Nanobody mutations against a bacterial TIGR03067 domain-containing protein

The surface that the nanobody covers on this bacterial TIGR03067 domain-containing protein is made of several loops, parts of the neighboring strands and a short helical stretch. It mixes aromatic and aliphatic side chains with polar and charged groups. No experiment stands behind the structures or binding outcomes described here; all are computed predictions.

Target sequence: MMRGLIGGSLLPVLLAACSTTREVFPPLAGHWLPQSAVLGGQDFPVSNFDGAALNLTTESYEFAGDWGTYVLLDWDGSGGMDIHGVHGPNAGRTIPAIYELDWDQLVICYQLGAGDRPEGFESPAGSQVLLVRYSRGL

Starting nanobody, 118 residues: QVQLVEYGGGSVQAGGYLRLSCVASGSISSIKNMGWYRQAPGKERELVASIWNDGFTLYADSVKGRFTISRDNAKNTVYLQMNSLKPEDTAVYYCAAGEGILNGPDYWGQGTQVTVSS

The two are predicted to dock like this:
Amino acid sequence: MMRGLIGGSLLPVLLAACSTTREVFPPLAGHWLPQSAVLGGQDFPVSNFDGAALNLTTESYEFAGDWGTYVLLDWDGSGGMDIHGVHGPNAGRTIPAIYELDWDQLVICYQLGAGDRPEGFESPAGSQVLLVRYSRGL
Amino acid sequence: QVQLVEYGGGSVQAGGYLRLSCVASGSISSIKNMGWYRQAPGKERELVASIWNDGFTLYADSVKGRFTISRDNAKNTVYLQMNSLKPEDTAVYYCAAGEGILNGPDYWGQGTQVTVSS
């Protein structure tokens, strides 16, 4: 019908459709909604995030106006992550973290203090380690 | 901008007590947490205690059970009650305030000296 007559216009549309490539998602890209958190070994109410989501692209993060880049580390099987602040309170800082992704569930454990990268998905008492569990949003 | 002013520092014998206060002024509606850090000579500044708008509190292990942080929202003031003081608590104590969650403090006071003698 329109394909034959609208050949010029339809042909560019068909060529675009025929040239579609599947976008390769890094597993972390998404809009991530905090579901629970632990800070210093204590339940940290997610209401303290004021409804903000963690927005990840293939190489950038954004959270409540704090944004920058991140790098996934090839780190002895624990899923290491470095978060590099560019704009906002973390500009010029690197936050050592670990992560675990299972489709629509993401866990990130952040070292917000002066200590080393977390070695497990827990927040020790008295520490500034923040453990957050996220679900993928729409 | 936010300004923080500390009060209540001084000298005390070991086993004694002090109460610090920090008054916040300026554009304080964006503050999500306030707290106290300390720095001893030759050491890095470390968290002592923090308090969040919903009342969540965090303490360094070295002060847990001895120090209590509290907040008077009507006065925009945060307090640190320091009991059972030890010589190791000797430091300059800084009030701090933060606007974010995944970050360190955005604002600092000038500091107040606390000295604990044996």

Numbering is sequential along each chain and follows no antibody scheme. At the outset, the binder's CDR2 lies along the target segment from Leu39 to Asn48, while CDR3 reaches target Phe49, Phe63, Pro89, Asn90 and Tyr110. Every mutation is made in the binder and compared with the baseline, the best design up to that step.

Step 1. When Leu58Trp is modeled, the complex with the target is strongly destabilized. Leu58, in CDR2, rests against target Leu39, whereas the tryptophan variant finds no reliable binding pose. Both residues are hydrophobic, so the likely difficulty is fitting a broad, rigid indole into a space that suits leucine. The baseline keeps Leu58.

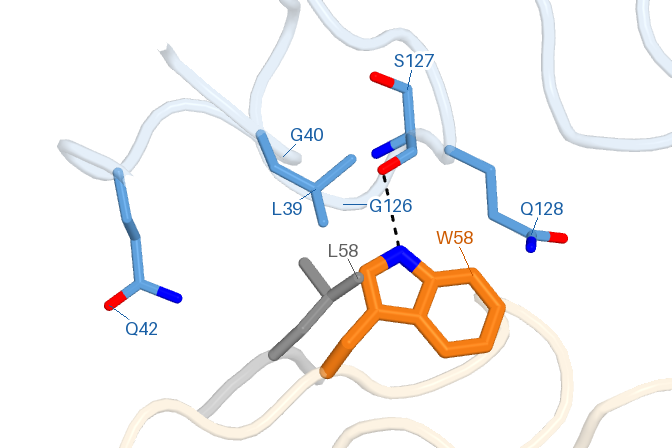
Leu58Trp near target Leu39, Gly40 and Gly126, with the old side chain in gray, the new one in orange and target residues in blue. The close-ups each come from a single predicted structure, whose polar contacts are dashed; some don't hold up in repeat predictions, and the text doesn't count them.

Step 2. Next to the baseline, the Phe56Glu variant is predicted to bind the target far worse. The ring of Phe56, in CDR2, lies across target Leu39, Gln42, Asp43 and Phe44. With glutamate, the nanobody cannot be placed with confidence. A carboxylate is costly to bury and probably a poor substitute for a ring beside leucine and phenylalanine. Phe56 stays.

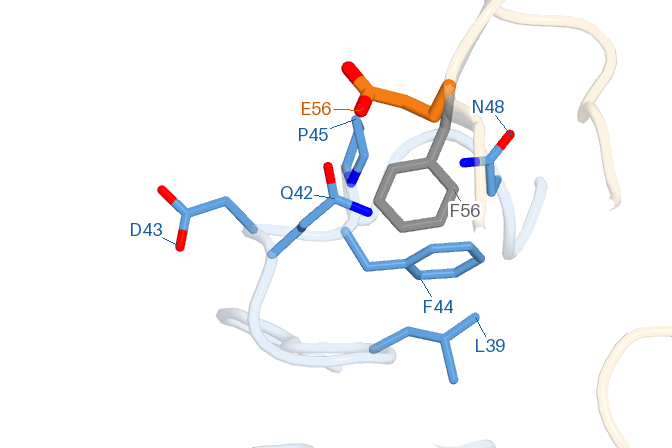
Phe56Glu, laid onto the earlier design's pose, near target Leu39, Gln42, Asp43 and Phe44.

Step 3. Looking at Leu102Gly, the computed binding verdict is strongly unfavorable. Leu102, in CDR3, sets its side chain against target Phe63 and Tyr110 and hydrogen-bonds through its backbone to target Asn90. The glycine variant yields no dependable pose. Glycine could in principle keep the backbone bond, so the loss probably reflects the missing hydrophobic side chain, and perhaps a looser loop. Leu102 is retained.

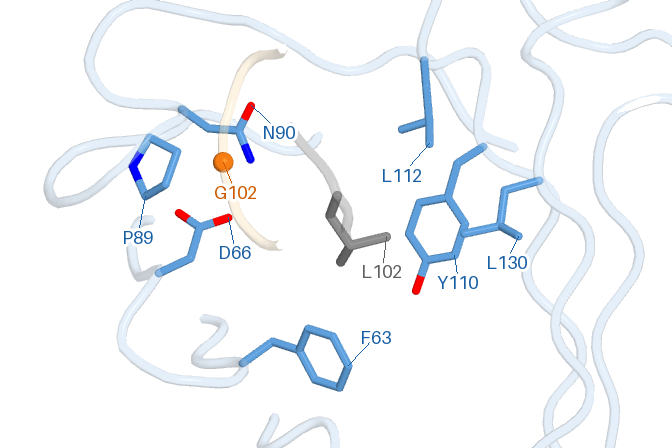
Leu102Gly, laid onto the earlier design's pose, near target Phe63, Asn90 and Tyr110.

Step 4. The modeled interaction made by the Asn103Ser variant gains strength over the baseline. This CDR3 position touches target Pro89 both before and after, so the contacts do not explain the gain. One possibility is that a smaller, still neutral side chain sits more easily against the target loop. Asn103Ser enters the baseline.

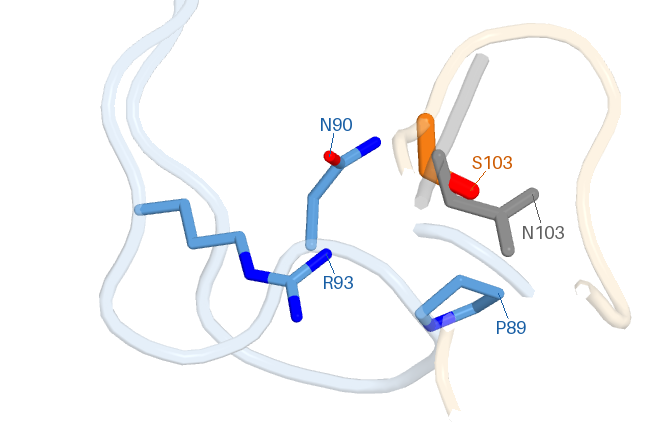
Asn103Ser beside target Pro89, Asn90 and Arg93.

Step 5. Assuming the binder acquires Phe56Lys, the complex is expected to be much less stable. In this baseline Phe56 covers target Leu39, Gln42 and Phe44, and with lysine no trustworthy pose emerges. Since both charges fare badly here, the common cause is probably the exchange of a flat hydrophobic ring for a flexible, charged chain. Phe56 remains.

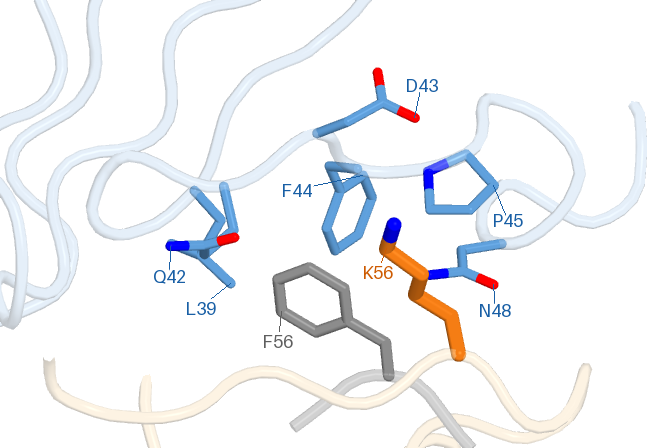
Phe56Lys near target Leu39, Gln42, Asp43 and Phe44.

Step 6. When Asp54Arg is modeled, the stability of the complex is essentially unaffected. Asp54, in CDR2, hydrogen-bonds to target Asn48. Arginine instead hydrogen-bonds to the backbone of target Ser47, leans on Ser47 and Asn48, and forms a salt bridge with target Asp50. Elsewhere, binder Asp106 gains a salt bridge with target Arg93. The added contacts bring no net benefit, perhaps because exposed ion pairs compete with water and a long side chain loses freedom on binding. The baseline keeps Asp54.

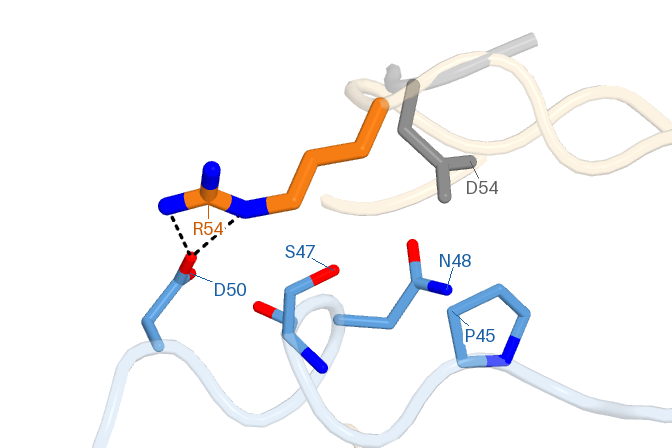
Asp54Arg beside target Ser47, Asn48 and Asp50.

Step 7. Next to the baseline, the Lys32Tyr variant is predicted to bind worse. Lys32, in CDR1, forms a salt bridge with target Asp50. Tyrosine reaches the same residue but offers only a neutral hydrogen bond, which suggests that the positive charge is worth having opposite this carboxylate. Lys32 stays.

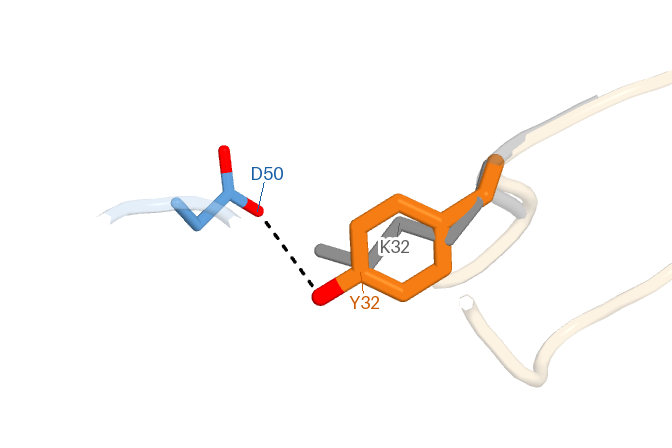
Lys32Tyr and target Asp50.

Step 8. For Asp54Ile, the predicted binding verdict is heavily unfavorable. Isoleucine touches target Ser47 and Asn48, but the aspartate's hydrogen bond to Asn48 is gone and nothing polar replaces it. Aspartate and arginine perform alike despite opposite charges, so this position appears to need a side chain that can hydrogen-bond to the target's polar helical turn. Asp54 is retained.

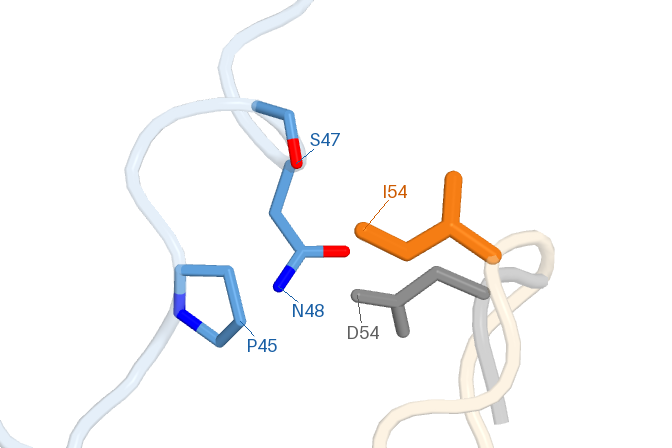
Asp54Ile beside target Pro45, Ser47 and Asn48.

Step 9. The computed interaction made by the Thr57Arg variant keeps about the strength of the baseline. This CDR2 residue hydrogen-bonds to target Gln42 through its backbone, and arginine does the same. Neither side chain adds a target contact, which plausibly explains why so different a residue is tolerated. Thr57 remains.

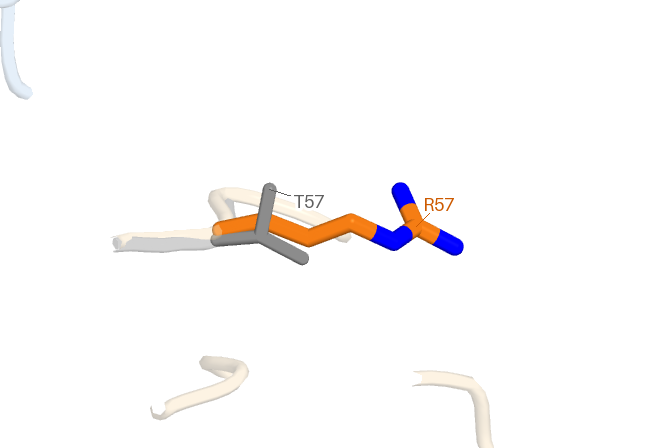
Thr57Arg, with no target residue close enough to be drawn.

Step 10. Should the binder acquire Ile101Val, the complex is expected to be more stable. Ile101, in CDR3, meets target Phe49 and Phe63, while valine meets Phe44 and Phe49. The side chain stays hydrophobic and beta-branched but is one carbon smaller, which may let it settle more comfortably among the target's aromatic rings. Ile101Val joins Asn103Ser in the baseline.

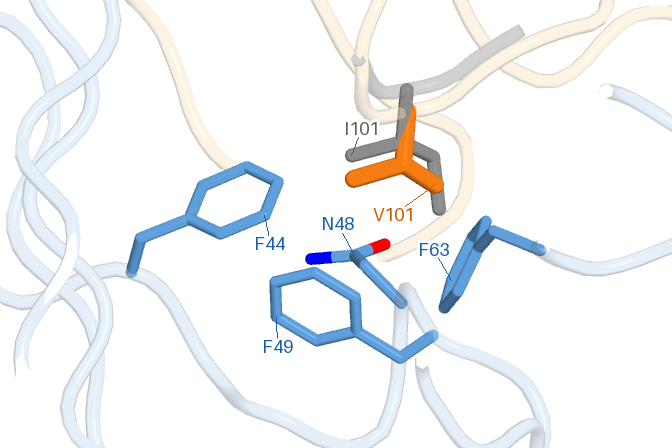
Ile101Val among target Phe44, Phe49 and Phe63.

Step 11. When Asp106Asn is modeled, the complex is stabilized. Asp106, in CDR3, lies against target Pro89. Asparagine keeps that contact and adds a hydrogen bond to the proline's backbone. Its amide can donate a hydrogen to a carbonyl oxygen, which a charged aspartate cannot, and this is the likely source of the gain. Asp106Asn is carried forward.

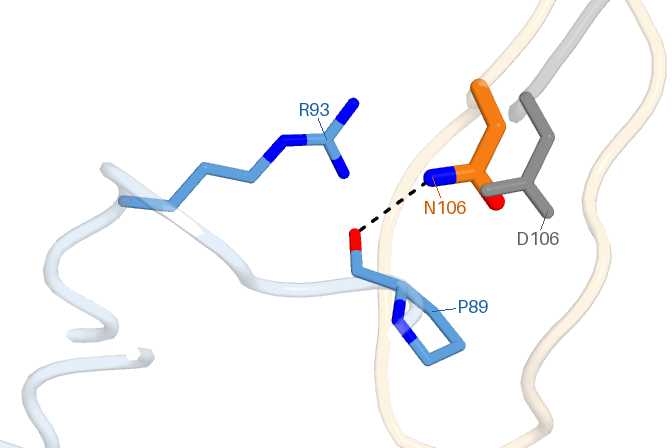
Asp106Asn near target Pro89 and Arg93.

Step 12. Compared with the baseline, the Ser103Asp variant is predicted to bind far worse. Aspartate touches target Pro89 just as serine does, so the contacts alone give no explanation. It is close in size to the original asparagine, which points to the charge: a carboxylate may lose water here without finding a partner. Ser103 stays.

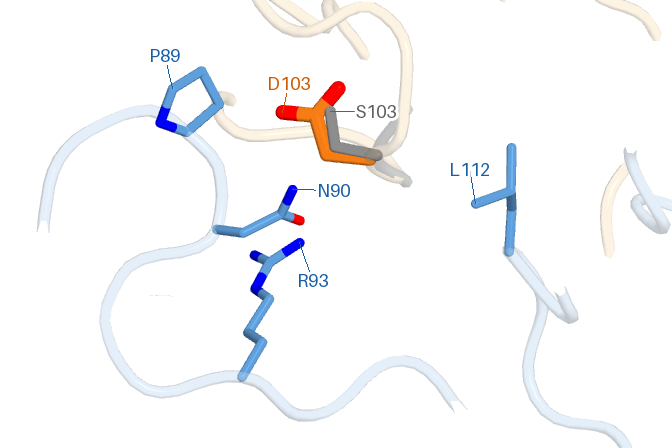
Ser103Asp beside target Pro89, Asn90, Arg93 and Leu112.

Step 13. Looking at Leu58Met, the computed binding verdict is neutral. Leucine now contacts target Leu39, Gly40 and Gly126, and methionine contacts the same residues. Taken with step 1, this suggests a site that accepts a medium-sized hydrophobic chain but lacks room for a bulky ring system. The baseline keeps Leu58.

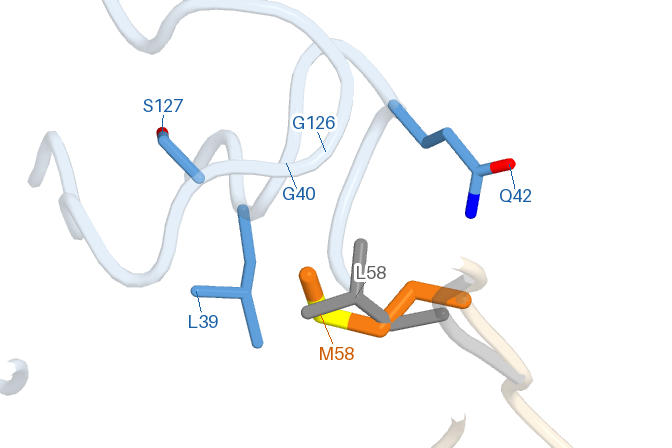
Leu58Met near target Leu39, Gly40 and Gly126.

Step 14. The modeled interaction made by the Ser103Lys variant loses a great deal of strength against the baseline. Lysine extends beyond target Pro89 to touch Asp66 and Asn90, but forms no salt bridge. Meanwhile, the backbone of binder Gly104 loses its hydrogen bond to target Arg93, and binder Asn106 loses its bond to the Pro89 backbone. The long side chain seems to displace this part of CDR3. All the residues tried at position 103 fit a preference for something small and uncharged, and Ser103 is retained.

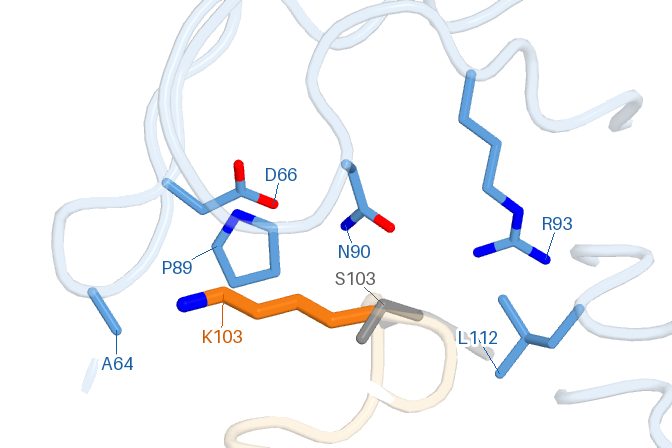
Ser103Lys near target Asp66, Pro89, Asn90 and Arg93.

Step 15. If the binder acquires Phe56Glu, this time on the baseline carrying Ile101Val+Asn103Ser+Asp106Asn, the complex is expected to be less stable. Unlike in step 2, a pose is obtained, but it is shifted: glutamate touches target Pro45 in place of Leu39, Gln42 and Phe44. Binder Lys32 loses its salt bridge with target Asp50, and binder Tyr37 and Leu47 lose their hold on target Gln128. New contacts from binder Glu46, Leu47 and Trp52, to target Gly126, Leu39 and Asn48 respectively, do not make up the difference. The ring apparently helps position the whole nanobody, and Phe56 remains.

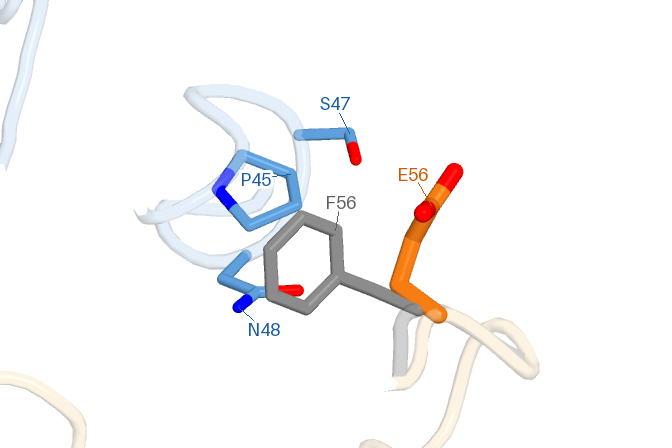
Phe56Glu, with the old binder laid onto the new pose, near target Pro45, Ser47 and Asn48.

Step 16. When Asn106Pro is modeled, the complex is severely destabilized. Asparagine touches target Pro89 and hydrogen-bonds to its backbone, whereas proline makes no lasting contact with the target. Binder Val101 picks up a contact with target Asn48, which does not compensate. Proline cannot donate a hydrogen bond and, directly after binder Pro105, may also force the loop into an unsuitable shape. Asn106 stays.

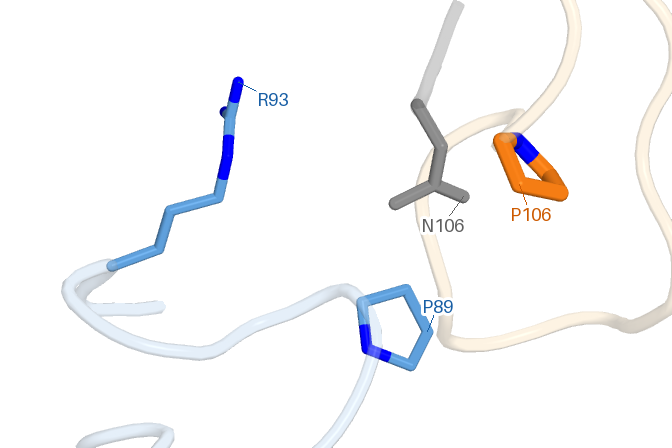
Asn106Pro near target Pro89 and Arg93.

The best design overall is Ile101Val+Asn103Ser+Asp106Asn, with all three mutations in CDR3. It is predicted to bind far better than the starting nanobody, and its interface is modeled with confidence.

Final sequence: QVQLVEYGGGSVQAGGYLRLSCVASGSISSIKNMGWYRQAPGKERELVASIWNDGFTLYADSVKGRFTISRDNAKNTVYLQMNSLKPEDTAVYYCAAGEGVLSGPNYWGQGTQVTVSS

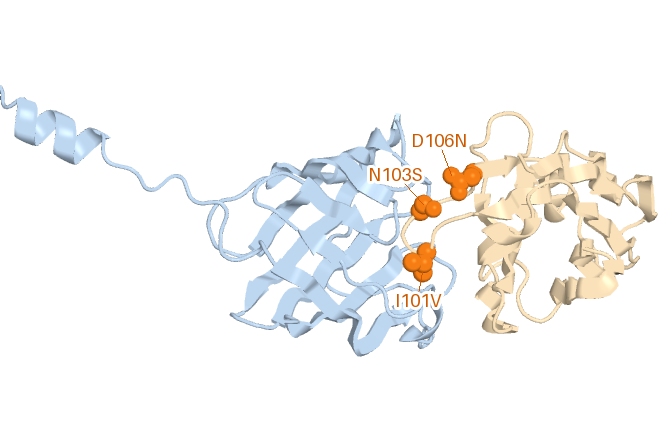
The whole final complex, with the target in pale blue, the binder in pale orange and the side chains that differ from the start as orange spheres.

The predictions favor a binder that covers two adjoining hydrophobic areas of this target. At target Leu39 and Phe44, they favor an aromatic ring at binder position 56 and, beside Leu39, a medium-sized hydrophobic chain such as leucine or methionine at 58. Binder Trp52 shares this area but is untested. Among target Phe44, Phe49, Phe63 and Tyr110, they favor a compact valine at 101, which touches all three phenylalanines in the final model, and leucine at 102.

Around these areas, the preferred binder residues are a positively charged lysine at 32 for target Asp50, a hydrogen-bonding side chain at 54 for target Ser47 or Asn48, and a small neutral serine at 103 and an amide donor at 106 for target Pro89. Backbone hydrogen bonds run from binder Thr57 to target Gln42, from Leu102 to target Asn90, and from Gly104 and Pro105 to target Arg93, so the loop shapes that support them are probably worth preserving. The side chain at 57 appears free to vary.

The changes to avoid, according to the predictions, are a charge of either sign at 56 or 103, tryptophan at 58, a purely hydrophobic side chain at 54, loss of the charge at 32, glycine at 102 and proline at 106. Every predicted gain comes from a conservative CDR3 mutation that trims a side chain or supplies a well-placed hydrogen-bond donor.